The starting design is a 72-residue minibinder set against a UspA domain protein from Acidaminococcus fermentans.

Target: MFQKILVPVDGSETGWKALKTAAVLGEKFQGELQVFTVTEPYDSLSLFQITLDENIMDRSNRELKKASLAILDAAKEKLTEYDFKGGVSYEEKAGNPAELILEKSREDGCDSVVMGSRGLSGITEFLLGSVSSKVSQYAEVPVFVVK

Starting binder: SSEEDADDFDFSIVINPGGKRARIRIKKDEFEDIEDIEDVIDDFVEDFADILPDVITPEELRVVLKVMVEQQ

A model of the two together, with the target as the first chain:
Amino acid sequence: MFQKILVPVDGSETGWKALKTAAVLGEKFQGELQVFTVTEPYDSLSLFQITLDENIMDRSNRELKKASLAILDAAKEKLTEYDFKGGVSYEEKAGNPAELILEKSREDGCDSVVMGSRGLSGITEFLLGSVSSKVSQYAEVPVFVVK
Amino acid sequence: SSEEDADDFDFSIVINPGGKRARIRIKKDEFEDIEDIEDVIDDFVEDFADILPDVITPEELRVVLKVMVEQQ
């Protein structure tokens, strides 16, 4: 257990707590971390029910990718501060977060997922966020949810 | 019930042994006294030892629970 830990991060405080927890577990079990961030691209159909200008959509998607890469850079800085000595991989993708987290957990042979209970948008309620709820419900490996 | 749940130090472990799903949820009011934390963890591991045989060992579960409590 904890030989290959999937750690979804989204820039939220609970996501960073999950990264810290995963780092401690990875050290204790001599495992590696797979740091993963997912951003949802703009979809013209979901925003305005009409097609946006392609240049506006392209610029917006480039800004989302810059934010994703900044999240991964922040994760690198945090793991350096924690003095984590195990192997680490970093990946970003655009798409549906729960679906891509579940897919990566299967395809990369992770034995566990450590994730935050809420993302950036889930600060208003005391419930699990939709991503952590779906990952917990459908994952084929243990999911450890941090608050 | 929702406001009181927000003040708890909750964490969840969801385990899918053999395609069946087990959810372990621990609330912070079960840890009112920090000196009792290891006893609560030990009791919890004993209670769930029979339903976790193929996914996580009782000793691994003990380590995870200690780490998750300490990172709160």
């Amino acid at each position: 257990m904890f030989q290959k830990i999937l750690v979804p991060v989204d820039g939220s405080e609970t996501g960073w707590k999950a990264l810290k927890t995963a780092a401690v577990l990875g050290e204790k079990f001599q495992g590696e971390l797979q740091v993963f961030t997912v951003t949802e691209p703009y979809d013209s159909l979901s925003l305005f029910q009409i097609t946006l200008d392609e240049n506006i959509m392209d610029r917006s998607n480039r800004e989302l990718k810059k934010a994703s890469l900044a999240i991964l850079d922040a994760a690198k800085e945090k793991l350096t501060e924690y003095d984590f000595k195990g192997g680490v991989s970093y990946e970003e993708k655009a798409g549906n977060p729960a679906e891509l987290i579940l897919e990566k957990s299967r395809e990369d042979g992770c034995d566990s997922v450590v994730m935050g209970s809420r993302g950036l948008s889930g600060i208003t309620e005391f419930l699990l966020g939709s991503v952590s709820s779906k990952v917990s419900q459908y994952a084929e490996v243990p999911v450890f949810v941090v608050k | 019930s929702s406001e009181e749940d927000a003040d708890d130090f909750d964490f969840s472990i969801v385990i899918n042994p053999g395609g069946k799903r087990a959810r372990i949820r621990i609330k912070k009011d079960e840890f009112e006294d920090i000196e009792d934390i290891e006893d609560v963890i030990d009791d919890f591991v004993e209670d769930f030892a029979d339903i976790l045989p193929d996914v996580i060992t009782p000793e691994e579960l003990r380590v995870v629970l200690k780490v998750m409590v300490e990172q709160q």

The binder's first strand runs alongside the target's last, with binder S12 and V14 making backbone hydrogen bonds to target V145 and V143. The binder's second helix covers a largely hydrophobic patch formed by target F2, T21, V24, L25, F29 and F144. All structures and binding outcomes here are predictions from a modelled interface, not measurements. Each step changes the running best, at first the starting design, and is kept only if it improves on it.

Q: Does S2A+V64Q+Q71A damage the interface?

A: Yes, binding likely suffers badly, and the model cannot place the binder reliably. Binder V64 had rested against target F2 and F144, and binder Q71 against target T21, while binder S2 had no regular partner. A polar glutamine between aromatic rings is a plausible culprit, though the changes are not tested separately.

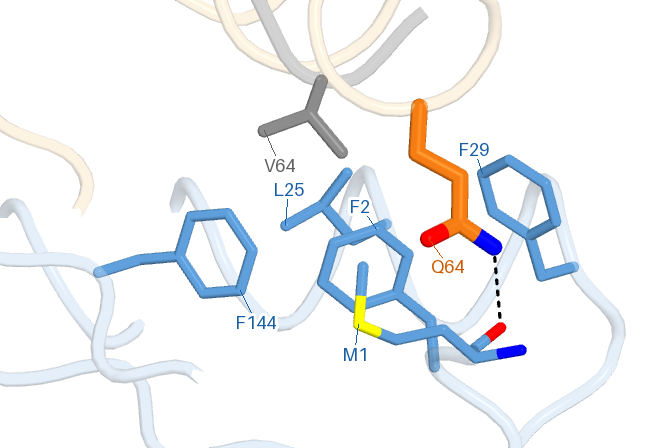
V64Q near target F2 and F144, with the old side chain gray, the new one orange and target residues blue. Dashes in these pictures mark polar contacts in a single prediction; the text goes by what most predictions agree on, which may be fewer bonds.

Q: Does I15G+I56L gain or lose affinity compared with the running best?

A: It is predicted to lose affinity, again with no dependable pose. Glycine removes the side chain that binder I15 laid against target P142, and may loosen the strand. Leucine reshapes binder position 56, which had met target M1. Either could be responsible.

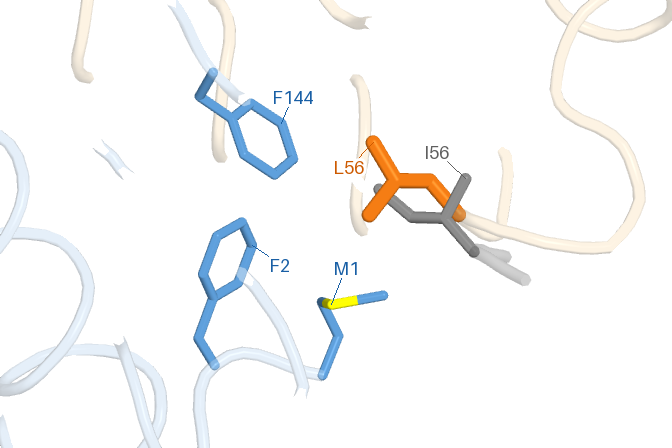
I56L beside target M1, F2 and F144.

Q: Does E3A+E60D+V64A leave binding unchanged?

A: No, predicted binding goes up, and this becomes the running best. Binder A64 still meets target F2 and F144, while the shorter binder D60 keeps target F29 and adds M1. Binder position 3 stays out of the interface. Elsewhere, binder F9 gains target K147, binder M68 gains target T21, and binder I56 takes over target P142 from binder V55. Smaller side chains may let the helix settle more snugly.

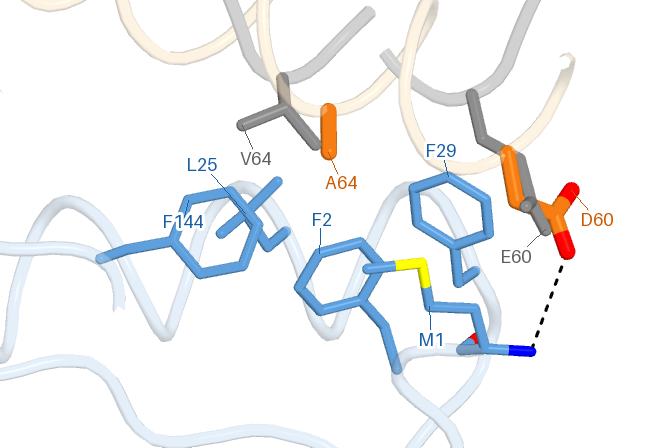
V64A and E60D with target M1, F2, F29 and F144.

Q: Does E4R+A64M reduce binding?

A: Yes, the predicted drop is large, and no reliable pose emerges. Binder E4 had no lasting contact, whereas binder A64 sat against target F2 and F144. Methionine is hydrophobic but long, so, like the earlier glutamine, it may simply be too big here.

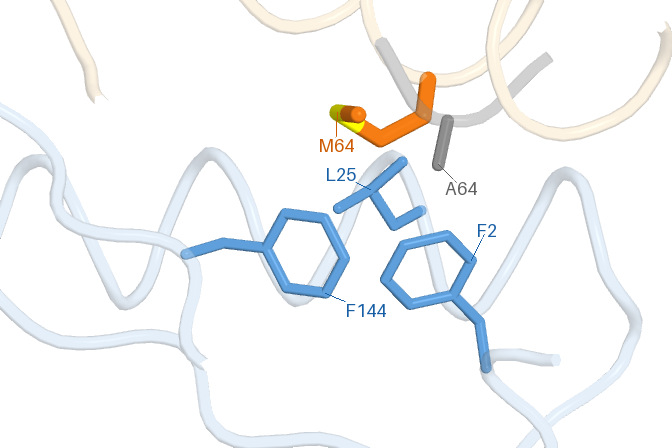
A64M facing target F2, L25 and F144.

Q: Does M68S+Q72Y bind more tightly than the running best?

A: No, binding is predicted to be much weaker, with the binder's position uncertain. Binder M68 had bridged target T21 and F144, a gap that small, polar serine probably cannot fill. Binder Q72 had only grazed target V146, though its bulkier replacement could also contribute.

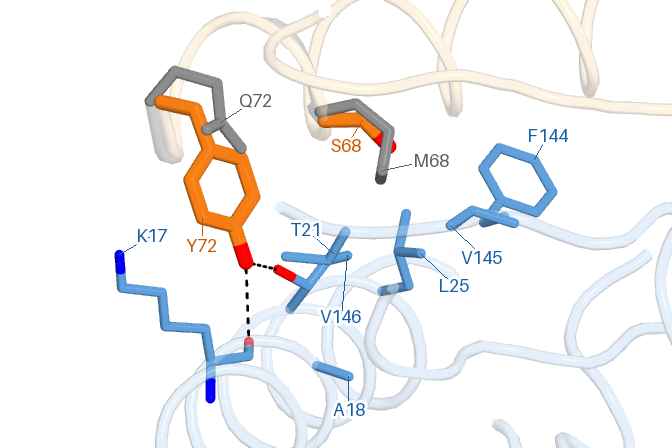
M68S and Q72Y near target T21, F144 and V146.

Q: Does A3L+D60P harm the interface?

A: Yes, binding likely suffers. Binder L3 stays clear of the target and binder P60 still meets target M1 and F29. But binder I56 loses target P142, binder M68 loses target T21, and binder Q71 loses target V24. Proline may be disturbing how the helix sits.

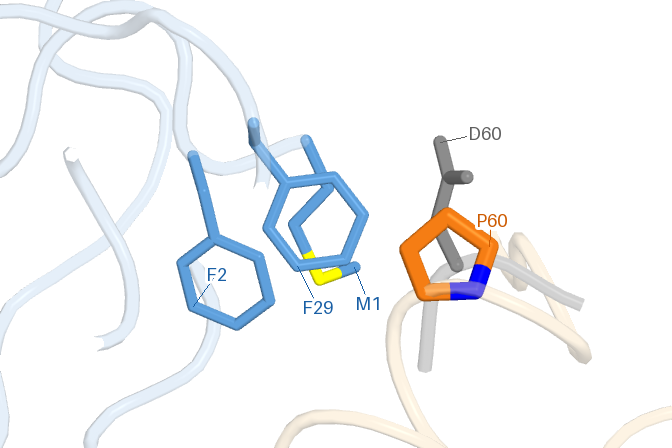
D60P next to target M1, F2 and F29.

Q: Is affinity gained or lost with I56V+M68T?

A: The model predicts a loss. Binder V56 keeps target M1 and P142, but binder T68 only brushes target T21, L25 and F144, where methionine had pressed against T21 and F144. Together with the serine variant, this suggests that binder position 68 needs hydrophobic reach.

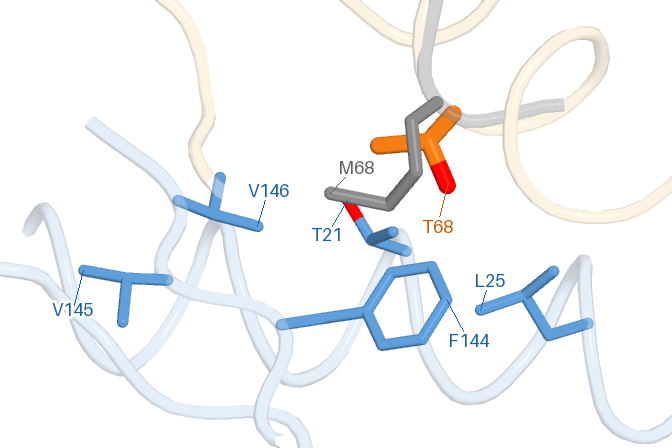
M68T with target T21, L25 and F144.

Q: Does binding stay the same with I13V+V69L?

A: No, it is predicted to rise, and both changes are carried forward. Binder V13 lies against target F144 as isoleucine did, and binder position 69 stays off the target. The contacts do not explain the gain, although valine suits strands and leucine suits helices.

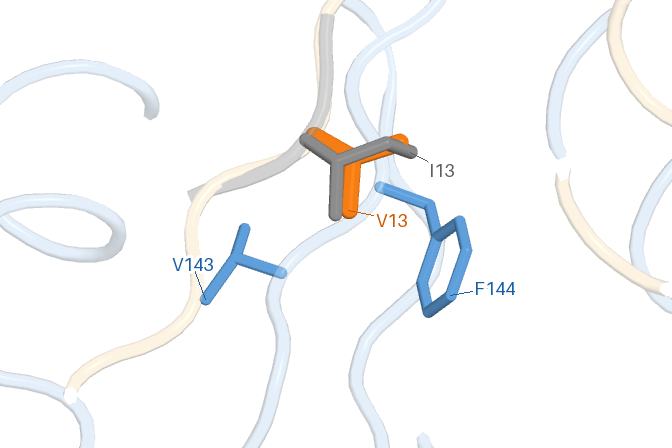
I13V beside target V143 and F144.

Q: Does D10P+I56V weaken binding?

A: Yes, modelled binding falls sharply and the pose shifts. Binder P10 keeps a backbone hydrogen bond with target K147, but binder D7 loses its own, and binder F9 leaves target V145. Binder V56 holds target M1 but loses P142, and binder M68 trades target T21 for V146. Proline's rigid backbone may distort this end of the strand.

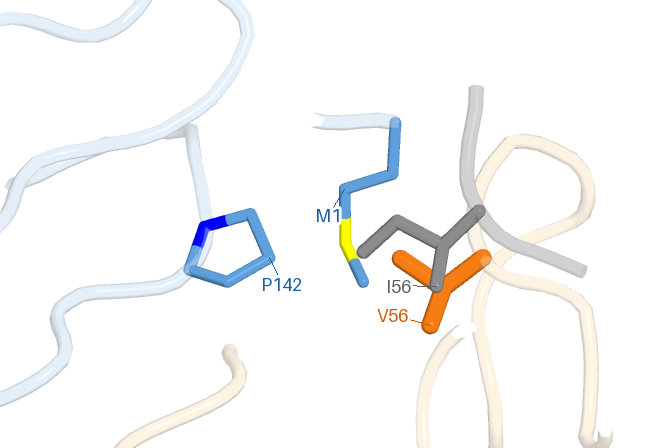
I56V with target M1 and P142.

Q: Does D10F+D60Y+Q71S give a tighter complex?

A: No, predicted binding is far weaker, and the model finds no convincing placement. All three changes hit contact sites: binder D10 had bonded to the backbone of target K147, binder D60 had met target M1 and F29, and binder Q71 had covered target T21 and V24. The new rings may crowd the interface while serine falls short.

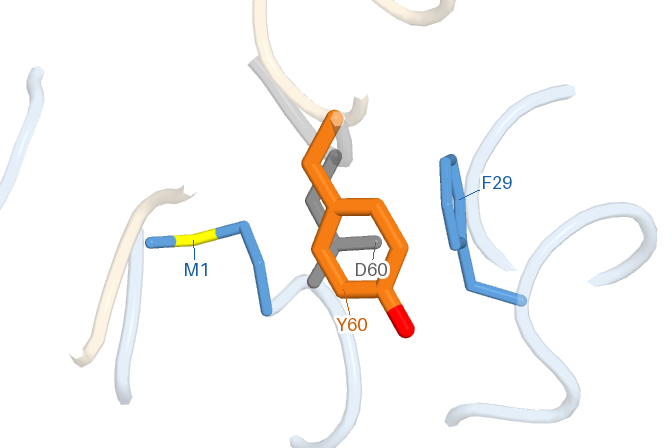
D60Y beside target M1 and F29.

Q: Is V55M+Q71L damaging to the interface?

A: No, binding likely holds, but without a gain the running best stays. Binder M55 reaches target D111, where valine had only skimmed target M1. Binder L71 covers target T21 and V24 just as glutamine did, so that contact does not seem to require a polar group.

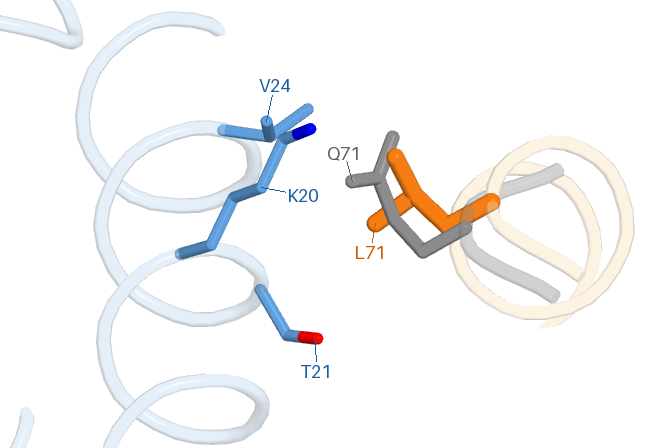
Q71L against target K20, T21 and V24.

Q: Does S12V+T57D gain or lose affinity?

A: It gains predicted affinity and becomes the running best. Binder V12 keeps the backbone bond to target V145, and binder position 57 remains away from the target. Nearby, binder F9 picks up target S117 and L128, and binder F11 picks up target V146. Valine's preference for strands may steady this stretch, though T57D could share the credit.

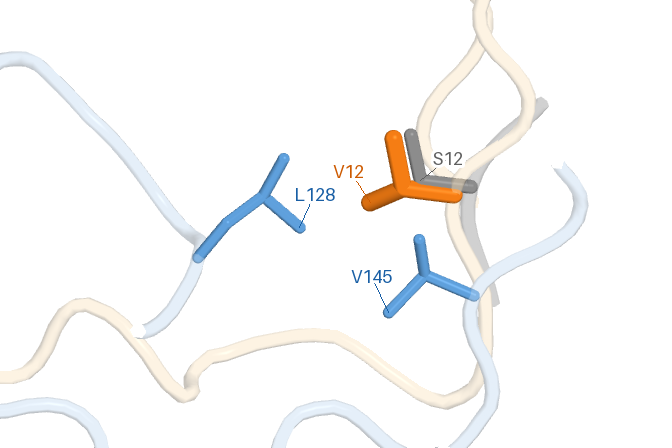
S12V near target L128 and V145.

Q: Does I56V+V63E leave binding where it was?

A: No, predicted binding goes down. Binder V56 keeps target M1 and P142 but loses F2. Binder E63 stays against target K28 and F29 and adds a salt bridge to K28, while binder D60 gains a hydrogen bond to the backbone of target M1. These new bonds may not repay the cost of putting a charge beside the phenylalanine.

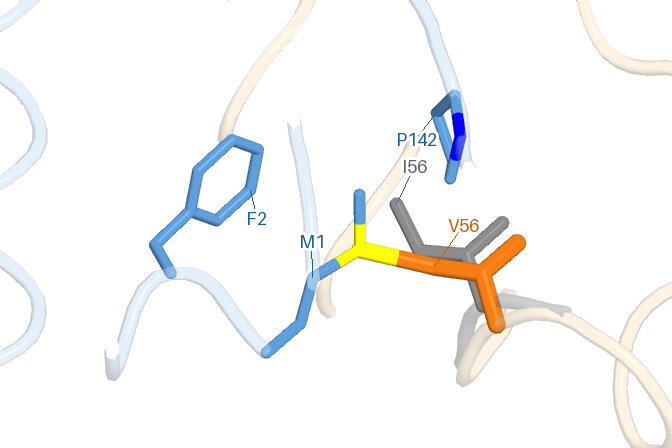
I56V with target M1, F2 and P142.

Q: Does E32Q+D39A+Q71L reduce binding?

A: Yes, a reduction is predicted. Binder positions 32 and 39 are off the interface, and binder L71 still covers target T21 and V24. However, binder A64 loses target F144 and binder M68 loses target V146. Since Q71L appeared harmless earlier, the distant changes may act indirectly, but the contacts do not show how.

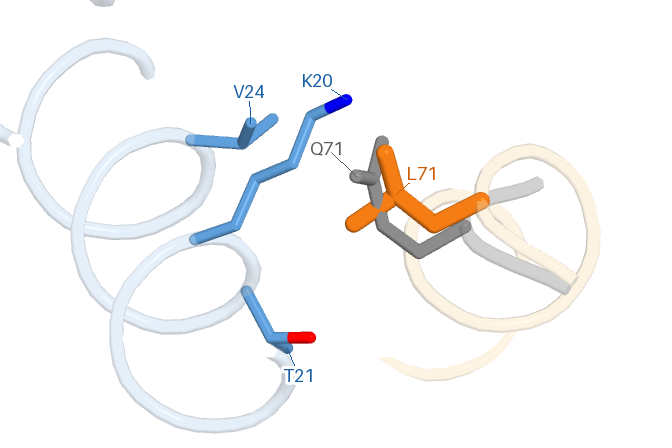
Q71L beside target K20, T21 and V24.

Q: Does I56V+Q72L bind more tightly than the running best?

A: No, predicted binding is essentially unchanged, so neither change is kept. Binder V56 again gives up target F2, and binder L72 drops a faint contact with target V146, which binder F11 and M68 also lose. In exchange, binder D60 gains target F2 and binder A64 gains target F29. I56V thus looks tolerable, pointing to its companions in the earlier losses.

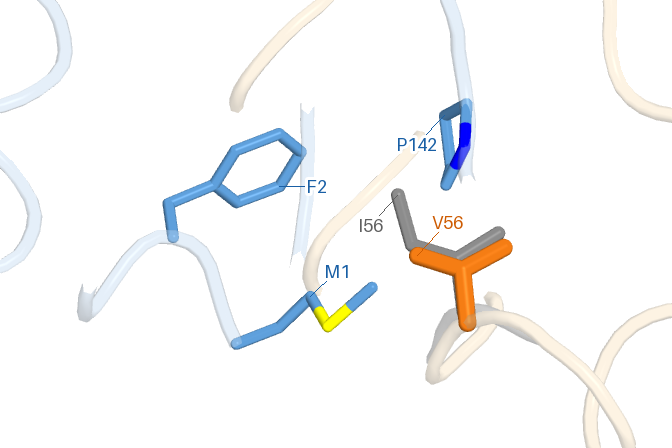
I56V near target M1, F2 and P142.

Q: Does E4Q+D10E+N16E hurt the interface?

A: Yes, binding likely suffers greatly, and the binder moves. Binder position 10 loses its backbone bond with target K147 and only grazes V145, while binder position 16 loses its hydrogen bond to target A139. Binder F9 leaves target S117, L128 and K147, and binder position 4 loses a light touch on target T124. The strand seems to come loose at both ends.

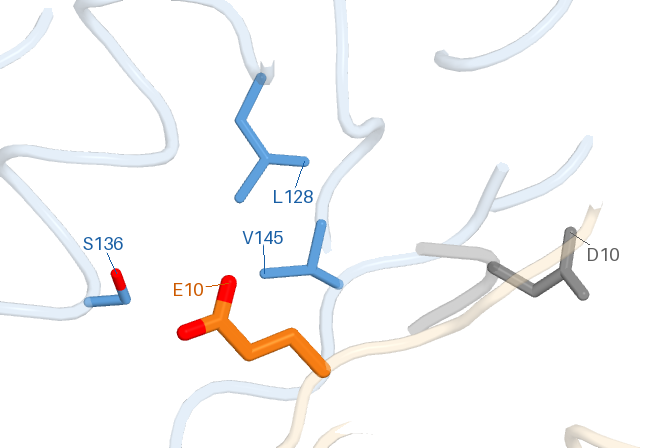
D10E near target L128, S136 and V145, with the old binder overlaid on the new pose.

Q: Which way does affinity go with D7S+F9L?

A: The model predicts a large loss. Binder S7 preserves the backbone bond to target K147. Binder F9, though, had nestled among target S117, L127, L128, V145 and K147, and leucine only skims L127 and K147. Binder F11 and M68 also lose target V146, and binder I56 loses target P142. The broad ring probably fills this site as leucine cannot.

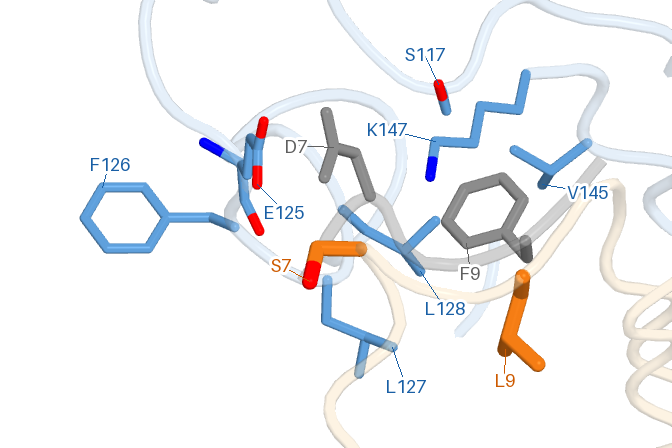
F9L and D7S among target S117, L127, L128, V145 and K147.

Q: Does V55A+L61F leave binding unchanged?

A: No, predicted binding declines. Binder A55 loses valine's faint contacts with target E140 and P142. Binder F61 meets target F144 as leucine did, but binder V67 loses target K28 and binder M68 loses target V146. The larger ring may nudge the helix outward.

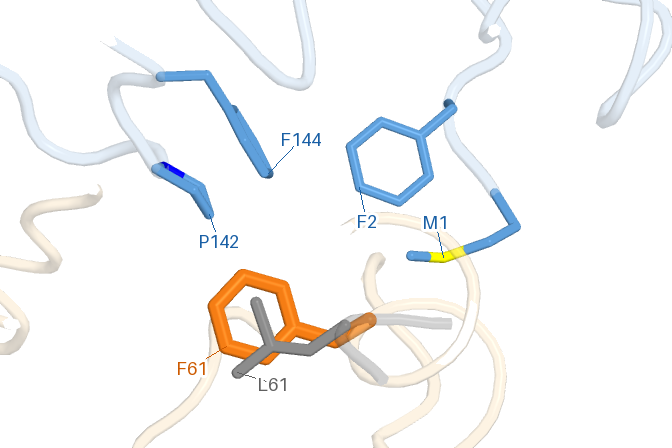
L61F with target F2, P142 and F144.

Q: Does A6H+R23Y lower binding?

A: Yes, by a wide margin in the prediction. Binder A6 and R23 had each just brushed target L127. Binder H6 now rests against target E125 and makes hydrogen bonds with E125 and K147, while binder Y23 has no lasting contact. Binder F11 and M68 lose target V146, but the contacts hardly account for so large a fall.

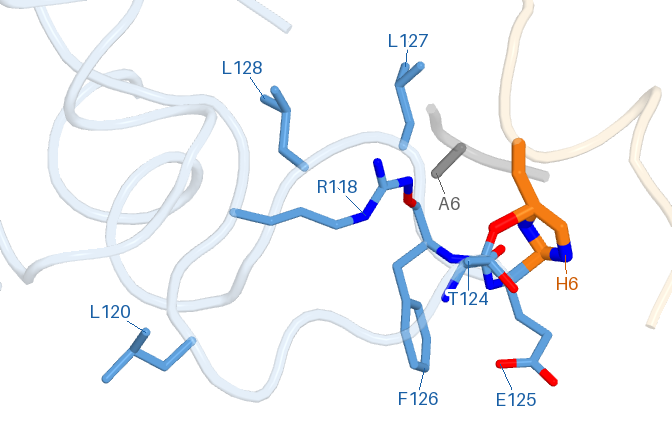
A6H near target T124, E125 and L127.

The overall best carries E3A+S12V+I13V+T57D+E60D+V64A+V69L. It has a confidently modelled interface and is predicted to bind far better than the start.

Final binder: SSAEDADDFDFVVVINPGGKRARIRIKKDEFEDIEDIEDVIDDFVEDFADILPDVIDPEDLRVALKVMLEQQ

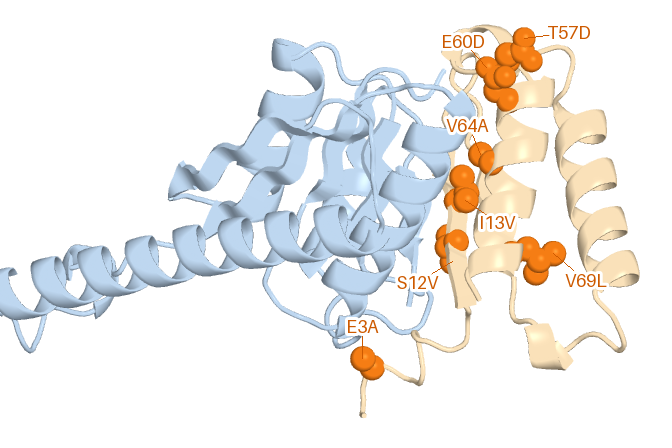
The whole final complex, with the target pale blue, the binder pale orange and side chains that differ from the start as orange spheres.

What does this target want? The predictions favor a binder strand paired with target V143 to K147, with valines at binder positions 12 to 14 and I15 against target P142. Binder D10 and N16 hold the ends by hydrogen bonds, and an aromatic F9 fills the site around target L127 and L128.

On the helix, they favor a small side chain at binder position 64 against target F2 and F144, and a long hydrophobic one at 68 spanning target T21, F144 and V146. Aspartate at 60, leucine at 61 and valines at 63 and 67 complete that face. Binder position 56 appears to accept isoleucine or valine, and 71 glutamine or leucine.

The predictions argue against bulk at binder positions 60, 61 and 64, short polar residues at 68, a charge at 63, proline at 10 or 60, and shrinking F9 or I15. Because the changes came in groups, each of these is an inference. New salt bridges and hydrogen bonds do not guarantee better predicted binding here, and a well-seated strand and helix seem to matter more.